# Nanobody mutations against an archaeal winged helix-turn-helix domain

A loop tryptophan is the most distinctive feature of this site. It belongs to a winged helix-turn-helix domain from Archaea, and around it lie a proline and glycine in the same loop, a helix carrying a serine and a histidine, and a strand offering an isoleucine and a threonine. Acidic side chains sit close by, so a binder meets both greasy and charged surface.

The binder is a nanobody, whose three CDR loops do most of the contacting. Structures and outcomes alike are computed: each verdict reflects how a structure prediction model rates the variant's interface, not a laboratory measurement. Whether any of these designs really binds is unknown. Residues are numbered sequentially along each chain, not by an antibody scheme.

Target sequence: MKLTNEEILVIKGVGEEPGWIIGISSHINMNREEVERILQKFKELKLAQVDKDGIWTLTQKGEEIYTERF

Starting nanobody: QVKLEESGGGLVQAGGSLRLSCAASERTFSIRTMAWFRQAPGAEREFVAVIFWKSGSTYYADSVKGRFTISRDNAKVTVYLQMNNLKREDTAVYFCAVIVRRRSGGYYYYDYYWGQGTQVTVSS

The predicted pose of the binder on its target:
């Protein structure tokens, strides 16, 4: 799967520090709205998931991308 | 499975300080994130602070930055929230949360848990 540099950074951010967008975006020093856009794309691609409390984590597929690169 | 025990809430005058504690029963390297949220009567639960367990990095809601400090004790598996210069708008039930990463049959997955909450009341 081909990911942009920003998308790779978001995968790293969620894989290292899963949780809420405010924490993830601050950790990777990326605009919150852009992080949210990428996370929604990842949800559609089944790389990431979010629950009713707004907690973002990687799926197994997303974990494979994360552990392969980091 | 993971039990969160919050303590340290109470009644305090504006300008005062409180220190909240939250001890987790989880004793493995599975902890990824611990956080504090709060909920005032009639409001939605709002983010206060987060600490990422491995890096120790911390992040705060703008409303508490400079007044609140989140910290941890790895050995006790405990997160703290030091609240200084408290204001009436800080009155809420404060909830601890934890995110854990688990493995079963070669698959990773995440669980999260909330504490029961501890009341913080700031009087004028």
């Amino acid at each position: 799967m081909k990911l942009t540099n920003e998308e790779i950074l978001v995968i790293k951010g969620v894989g290292e520090e899963p949780g809420w967008i405010i924490g993830i975006s601050s950790h990777i020093n990326m605009n919150r709205e852009e992080v949210e856009r990428i996370l929604q794309k990842f949800k559609e691609l089944k790389l990431a998931q979010v629950d009713k409390d707004g907690i973002w984590t990687l799926t197994q597929k997303g974990e494979e991308i994360y552990t392969e690169r980091f | 499975q993971v039990k969160l025990e919050e303590s340290g809430g109470g009644l305090v005058q504006a300008g005062g300080s409180l220190r909240l504690s939250c001890a987790a029963s989880e004793r493995t390297f599975s902890i990824r994130t611990m956080a504090w949220f709060r909920q005032a009567p009639g409001a939605e639960r709002e983010f206060v602070a987060v600490i990422f367990w491995k890096s120790g990095s911390t992040y705060y809601a703008d409303s508490v930055k400079g007044r609140f400090t989140i910290s941890r004790d790895n050995a006790k598996v405990t997160v703290y929230l030091q609240m200084n210069n408290l204001k009436r708008e800080d009155t809420a039930v404060y909830f601890c949360a934890v995110i854990v990463r688990r493995r079963s049959g070669g698959y990773y997955y995440y669980d999260y848990y909330w504490g029961q909450g501890t009341q913080v009341t700031v009087s004028s």

The tryptophan is the target's Trp20. In the starting model it is met by the binder's Ala35, Phe37 and Ile99. Each candidate below changes the incumbent, the best design so far.

## 1. I99S and Y110R

The pair I99S and Y110R is a predicted loss for binding, and the incumbent stays. Both positions are in CDR3. Ile99 packs against the target's Pro18, Trp20 and Ile55, while Tyr110 touches Pro18 and Thr57 and hydrogen-bonds to Glu63. The model finds no reliable placement for the variant, so its new contacts cannot be read. A likely reason is that small, polar serine gives up much of isoleucine's greasy surface, but the two mutations are not separated.

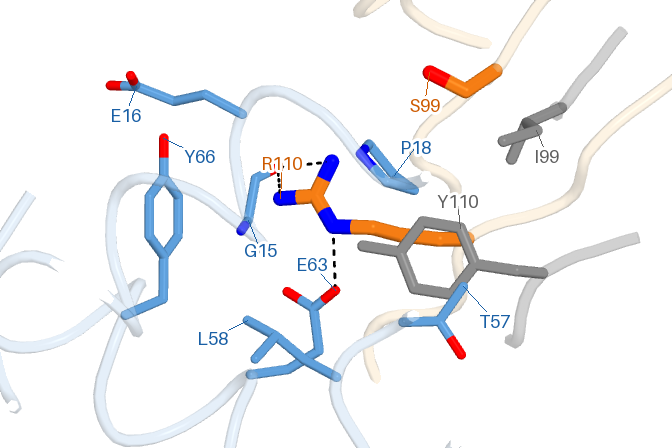
Close-up of I99S and Y110R near the target's Pro18, Thr57 and Glu63, with the old side chains gray, the new ones orange and the target's residues blue. Each close-up shows one of several predicted models, with close polar atoms joined by dashes; the discussion ignores those that don't recur across predictions.

## 2. F52R

Evaluated: F52R, in CDR2. This binder is predicted to bind about as strongly as the incumbent, which stays. Phe52 rests on the target's Glu17 and Gly23. Arg52 instead hydrogen-bonds to the backbone of Glu16 and packs against Glu16, Glu17 and His27. Elsewhere, the binder's Ser55 loses its hydrogen bond to Glu17, and Tyr59 trades Gly23 for Ile22. Arginine's positive charge suits this acidic stretch, and the new contacts perhaps just offset those lost.

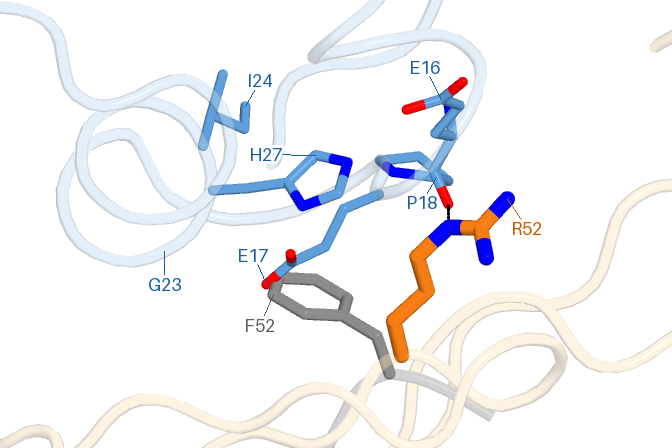
Close-up of F52R beside the target's Glu16, Glu17, Gly23 and His27.

## 3. F29V and Y112V

Mutant F29V and Y112V; the target binding is predicted to be enhanced, and this double mutant becomes the incumbent. Position 29, in CDR1, has no steady target contact before or after. In CDR3, Tyr112 hydrogen-bonds to the target's Asp51 and packs on Asp51 and Ile55; Val112 keeps only Ile55. The binder's Trp114 also loses its hydrogen bond to Asp53. The gain therefore comes despite fewer polar contacts. Valine is a good greasy match for Ile55, which may help, but the pair cannot be divided.

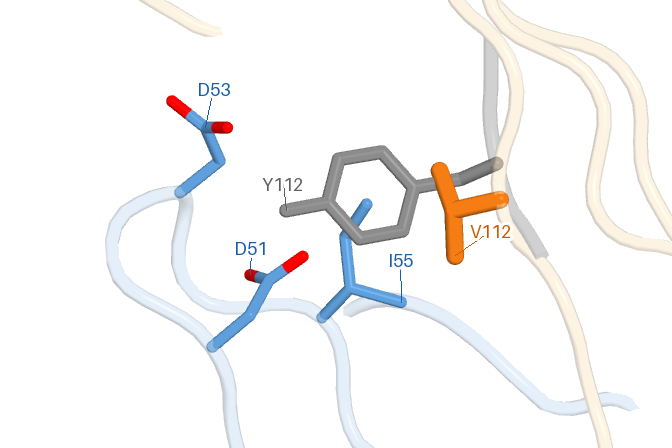
Close-up of Y112V with the target's Asp51, Asp53 and Ile55.

## 4. T33Q

T33Q, in CDR1, is a predicted gain for binding, and it is carried forward. Thr33 and Gln33 both hydrogen-bond to the backbone of the target's Pro18, but the whole pose shifts. The binder's Arg32 leaves Pro18 and forms a salt bridge with Glu17, Phe52 reaches His27, and Ala97 now packs on Trp20. In exchange, Arg45 gives up its salt bridge with Asp53 and also moves away from the like-charged Lys52. Glutamine's longer polar side chain may favor this rearranged pose.

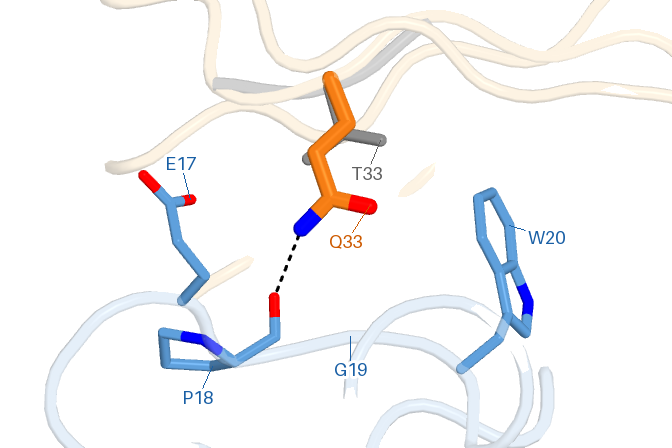
Close-up of T33Q near the target's Glu17, Pro18, Gly19 and Trp20, with the old binder laid onto the new pose.

## 5. A97F and I99W

Evaluated: A97F and I99W, both in CDR3. This binder is predicted to bind far more weakly than the incumbent, which stays. Ala97 packs on the target's Trp20, and Ile99 on Trp20 and Ile55. With both replaced by large aromatics, the model no longer settles on a trustworthy pose. The likeliest reading is too much bulk around Trp20, though the pair does not show which mutation matters more.

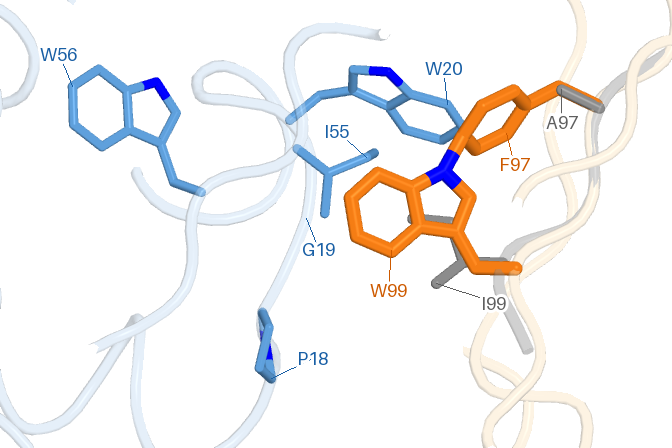
Close-up of A97F and I99W around the target's Trp20 and Ile55, with the variant laid onto the earlier design's pose.

## 6. V112E

Mutant V112E; the target binding is predicted to be greatly diminished, so the incumbent stays. In the shifted pose, Val112 packs on the target's Trp20, Asp53 and Ile55. Glutamate leaves the model without a dependable pose. This single mutation gives a clean reading: a negative charge probably suits neither the greasy pair nor the acidic Asp53.

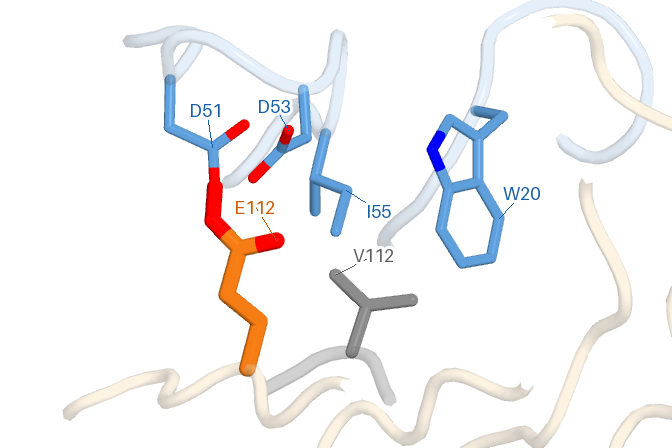
Close-up of V112E facing the target's Trp20, Asp53 and Ile55.

## 7. I99R and Y110F

The pair I99R and Y110F is a predicted loss for binding, and a large one; the incumbent stays. Ile99 packs on the target's Trp20 and Ile55, and Tyr110 on Pro18 and Thr57. Neither replacement can be placed with confidence. Arginine puts a charge where isoleucine offers a greasy surface, a plausible cause, while Y110F only removes a hydroxyl. Even so, their effects remain joined.

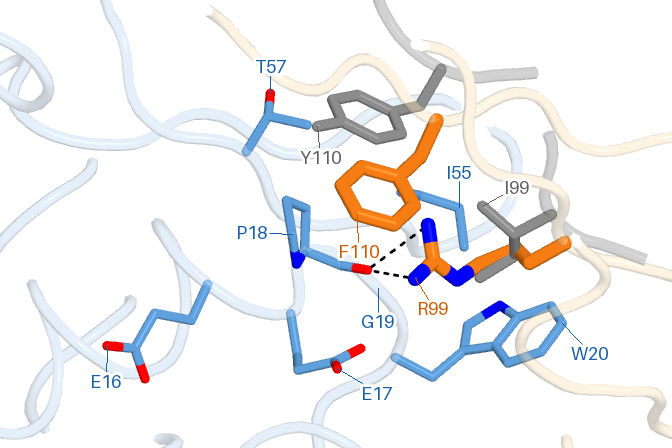
Close-up of I99R and Y110F near the target's Pro18, Trp20, Ile55 and Thr57.

## 8. Y59L and V112F

Evaluated: Y59L in CDR2 and V112F in CDR3. This binder is predicted to bind far more weakly than the incumbent, which is kept. Yet Leu59 still packs on the target's Ser26, as Tyr59 does, and Phe112 still meets Trp20, Asp53 and Ile55. Arg32 even gains a hydrogen bond to the backbone of Glu16. The losses are Phe52's contact with His27 and Trp114's with Trp20. These changes do not fully explain so large a drop, nor do they say which mutation causes it.

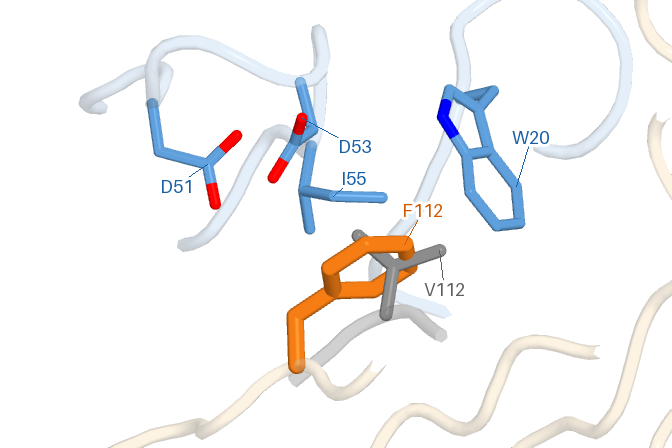
Close-up of V112F with the target's Trp20, Asp53 and Ile55.

## 9. F52I and V112E

Mutant F52I and V112E; the target binding is predicted to be greatly diminished, and the incumbent stays. Phe52 packs on the target's Glu17, Gly23 and His27, and Val112 on Trp20, Asp53 and Ile55. The variant has no pose worth interpreting. Since V112E alone already brings a large predicted loss, its negative charge may be enough to account for this one. F52I remains unjudged.

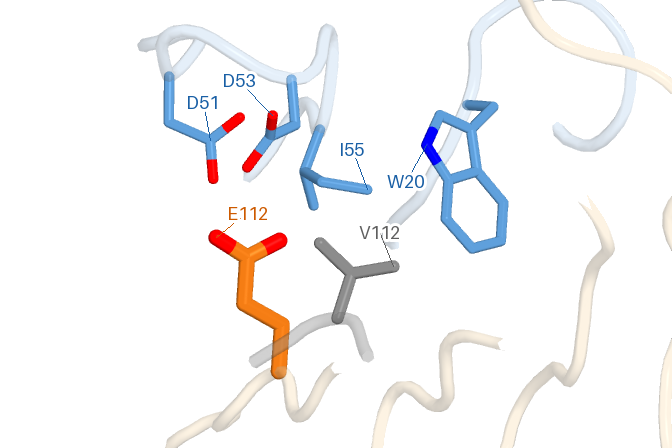
Close-up of V112E, from the pair with F52I, beside the target's Trp20, Asp53 and Ile55.

## 10. I99Y

I99Y is a predicted loss for binding, again a large one, and the incumbent stays. Ile99 packs on the target's Trp20 and Ile55; with tyrosine there, the pose becomes unreliable. This mutation stands alone, so the effect belongs to position 99. Tyrosine is bulkier and more polar than isoleucine, and either property could be at fault.

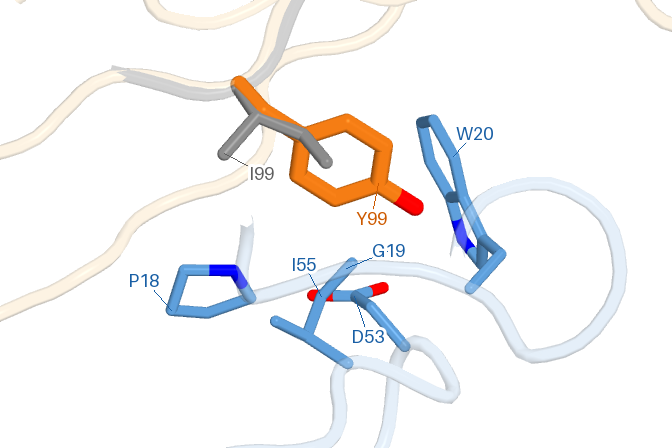
Close-up of I99Y near the target's Trp20 and Ile55, with the variant laid onto the earlier design's pose.

## 11. Y59H and Y110R

Evaluated: Y59H in CDR2 and Y110R in CDR3. This binder is predicted to bind far more weakly than the incumbent, which stays. Tyr59 packs on the target's Ser26, and Tyr110 on Pro18 and Thr57. Neither new side chain has a dependable position. Both mutations remove a tyrosine's broad, uncharged aromatic surface, which may be the cost, but the result cannot be assigned to either one.

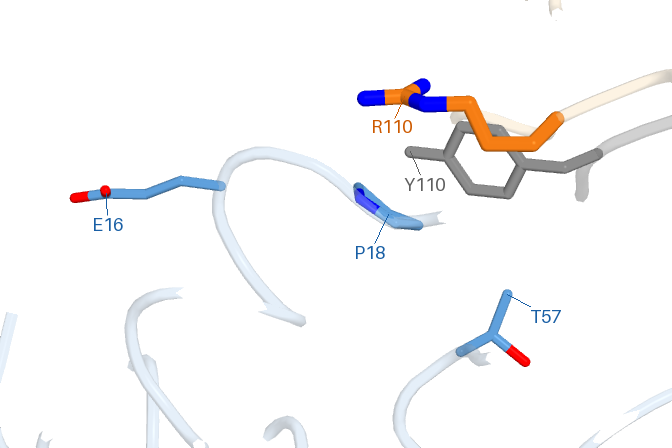
Close-up of Y110R, from the pair with Y59H, near the target's Pro18 and Thr57.

## 12. R102Y

Mutant R102Y; the target binding is predicted to be enhanced, and the mutation is carried forward. Position 102 is in CDR3, but neither arginine nor tyrosine makes a steady contact with the target. The one recorded change is elsewhere: the binder's Tyr59 now also packs on the target's His27. That is a modest clue, and the contacts leave the gain largely unexplained.

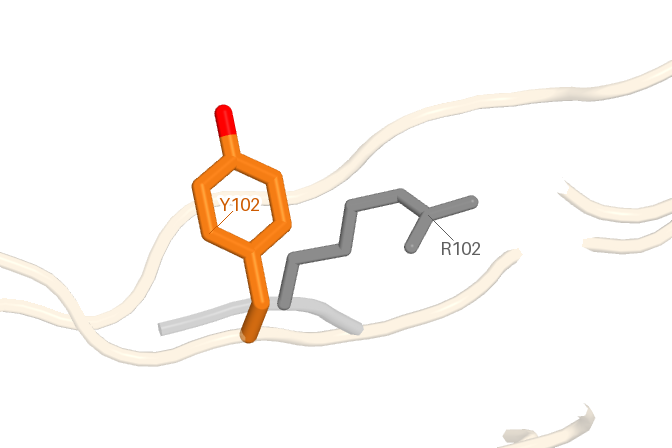
Close-up of R102Y, where no target residue is close enough to be drawn.

## 13. F52Y and I99L

The pair F52Y and I99L is a predicted gain for binding and becomes the incumbent. Tyr52 keeps phenylalanine's contacts with the target's Glu17 and Gly23 but drops His27. Leu99 packs on Trp20 and Ile55, just as isoleucine does. Nearby, the binder's Val50 gains Trp20 while Trp114 loses it, and Asp111 comes near the like-charged Asp53. Both mutations are conservative in size, which may be why the site accepts them; the gain belongs to the pair.

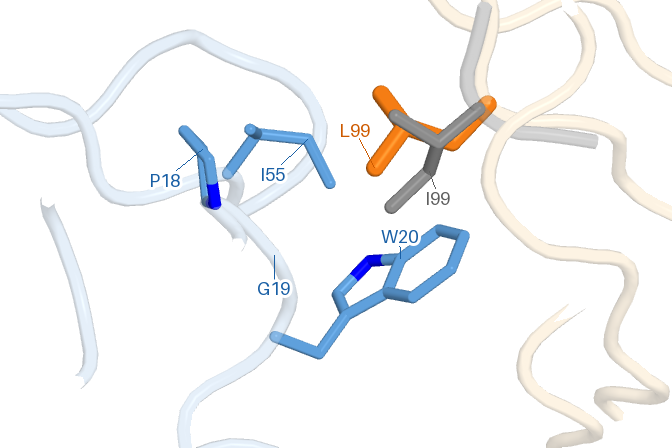
Close-up of I99L beside the target's Trp20 and Ile55.

## 14. Y59L and A97V

Evaluated: Y59L in CDR2 and A97V in CDR3. This binder is predicted to bind far more weakly than the incumbent, which stays. Tyr59 packs on the target's Ser26 and His27 and hydrogen-bonds to His27; Leu59 keeps only Ser26. Val97 still packs on Trp20, as alanine does. The binder's Arg32 loses its salt bridge with Glu17, Val50 its contact with Trp20, and Tyr52 its contact with Gly23, while Tyr107 gains Gln60. Leucine cannot replace tyrosine's hydrogen bond, a likely part of the cost, but A97V may contribute.

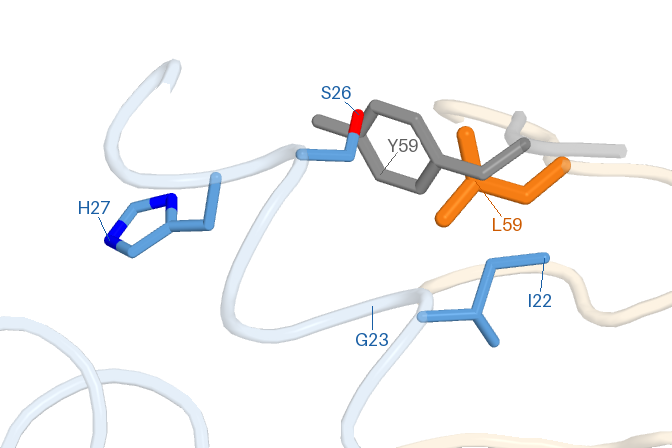
Close-up of Y59L near the target's Ser26 and His27.

## 15. L99F

Mutant L99F; the target binding is predicted to be greatly diminished, and the incumbent stays. Leu99 packs on the target's Trp20 and Ile55. Phe99 keeps both and adds Pro18 and Gly19, so more contact accompanies a much poorer prediction. The contacts alone do not explain this. Phenylalanine's extra bulk may fit at a cost that a list of neighbors does not reveal.

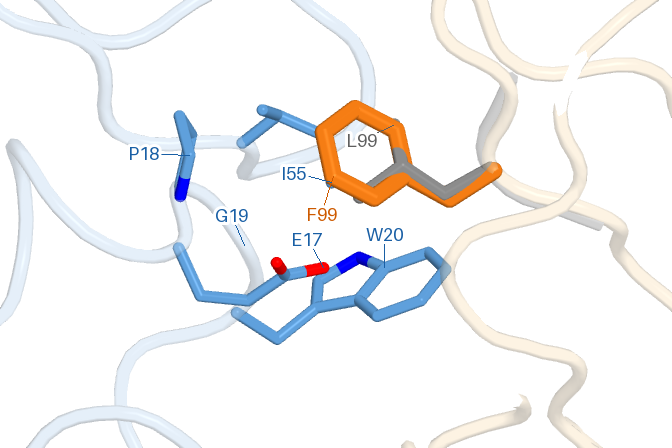
Close-up of L99F with the target's Pro18, Gly19, Trp20 and Ile55.

## 16. V50M and Y110F

The pair V50M and Y110F is a predicted loss for binding, and the incumbent stays. In CDR2, Val50 packs on the target's Trp20, whereas Met50 turns to Gly23. In CDR3, Phe110 keeps Tyr110's contact with Pro18 but loses Thr57. The binder's Tyr59 also loses both its packing and its hydrogen bond with His27, though Asp111 no longer crowds the like-charged Asp53. The lost contacts plausibly outweigh that relief; neither mutation can be blamed alone.

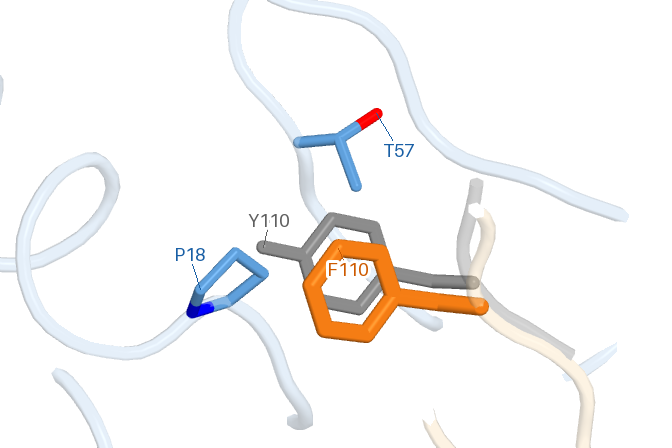
Close-up of Y110F near the target's Pro18 and Thr57.

## The overall best

The best design is the one carrying F29V, T33Q, F52Y, I99L, R102Y and Y112V. Its interface is modelled with confidence, and its predicted binding is far better than the starting nanobody's.

Final nanobody: QVKLEESGGGLVQAGGSLRLSCAASERTVSIRQMAWFRQAPGAEREFVAVIYWKSGSTYYADSVKGRFTISRDNAKVTVYLQMNNLKREDTAVYFCAVLVRYRSGGYYYYDVYWGQGTQVTVSS

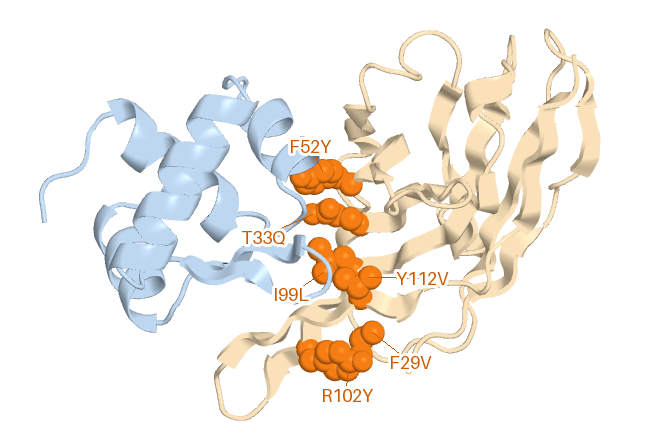
The whole final complex, with the target pale blue, the binder pale orange and the side chains that differ from the start shown as orange spheres.

## What this target wants from a binder

The predictions favor a compact, greasy center against the target's Trp20 and Ile55. Position 99 carries much of it and wants a branched aliphatic side chain: isoleucine and leucine both serve, while tyrosine and phenylalanine each bring a large predicted loss on their own. Tryptophan, arginine and serine also fare poorly there, though only in pairs. Position 112 favors valine. Glutamate is clearly disfavored beside Asp53, and phenylalanine is doubtful because it was tried only with Y59L.

Around that center, polarity helps where it has a partner. Glutamine at 33 bonds to the backbone of Pro18 and is predicted to do better than threonine. Arg32 pairs with Glu17 in the best model, a sensible contact to preserve, though it was never mutated. Position 52 is more forgiving: phenylalanine, arginine and tyrosine all appear in designs that hold their own or improve.

Tyrosine looks worth keeping at 59, facing Ser26 and His27, and at 110, facing Pro18 and Thr57. Every replacement there accompanies a predicted loss, but always alongside another mutation. The same doubt covers alanine at 97 and valine at 50, where larger side chains were tried only in pairs. Tyrosine at 102 is favored without a contact to explain it.

The main things to avoid are aromatic bulk at 99 and negative charge at 112. Contact count is a poor guide on its own: a side chain can touch more of this target and still be predicted to bind far less well.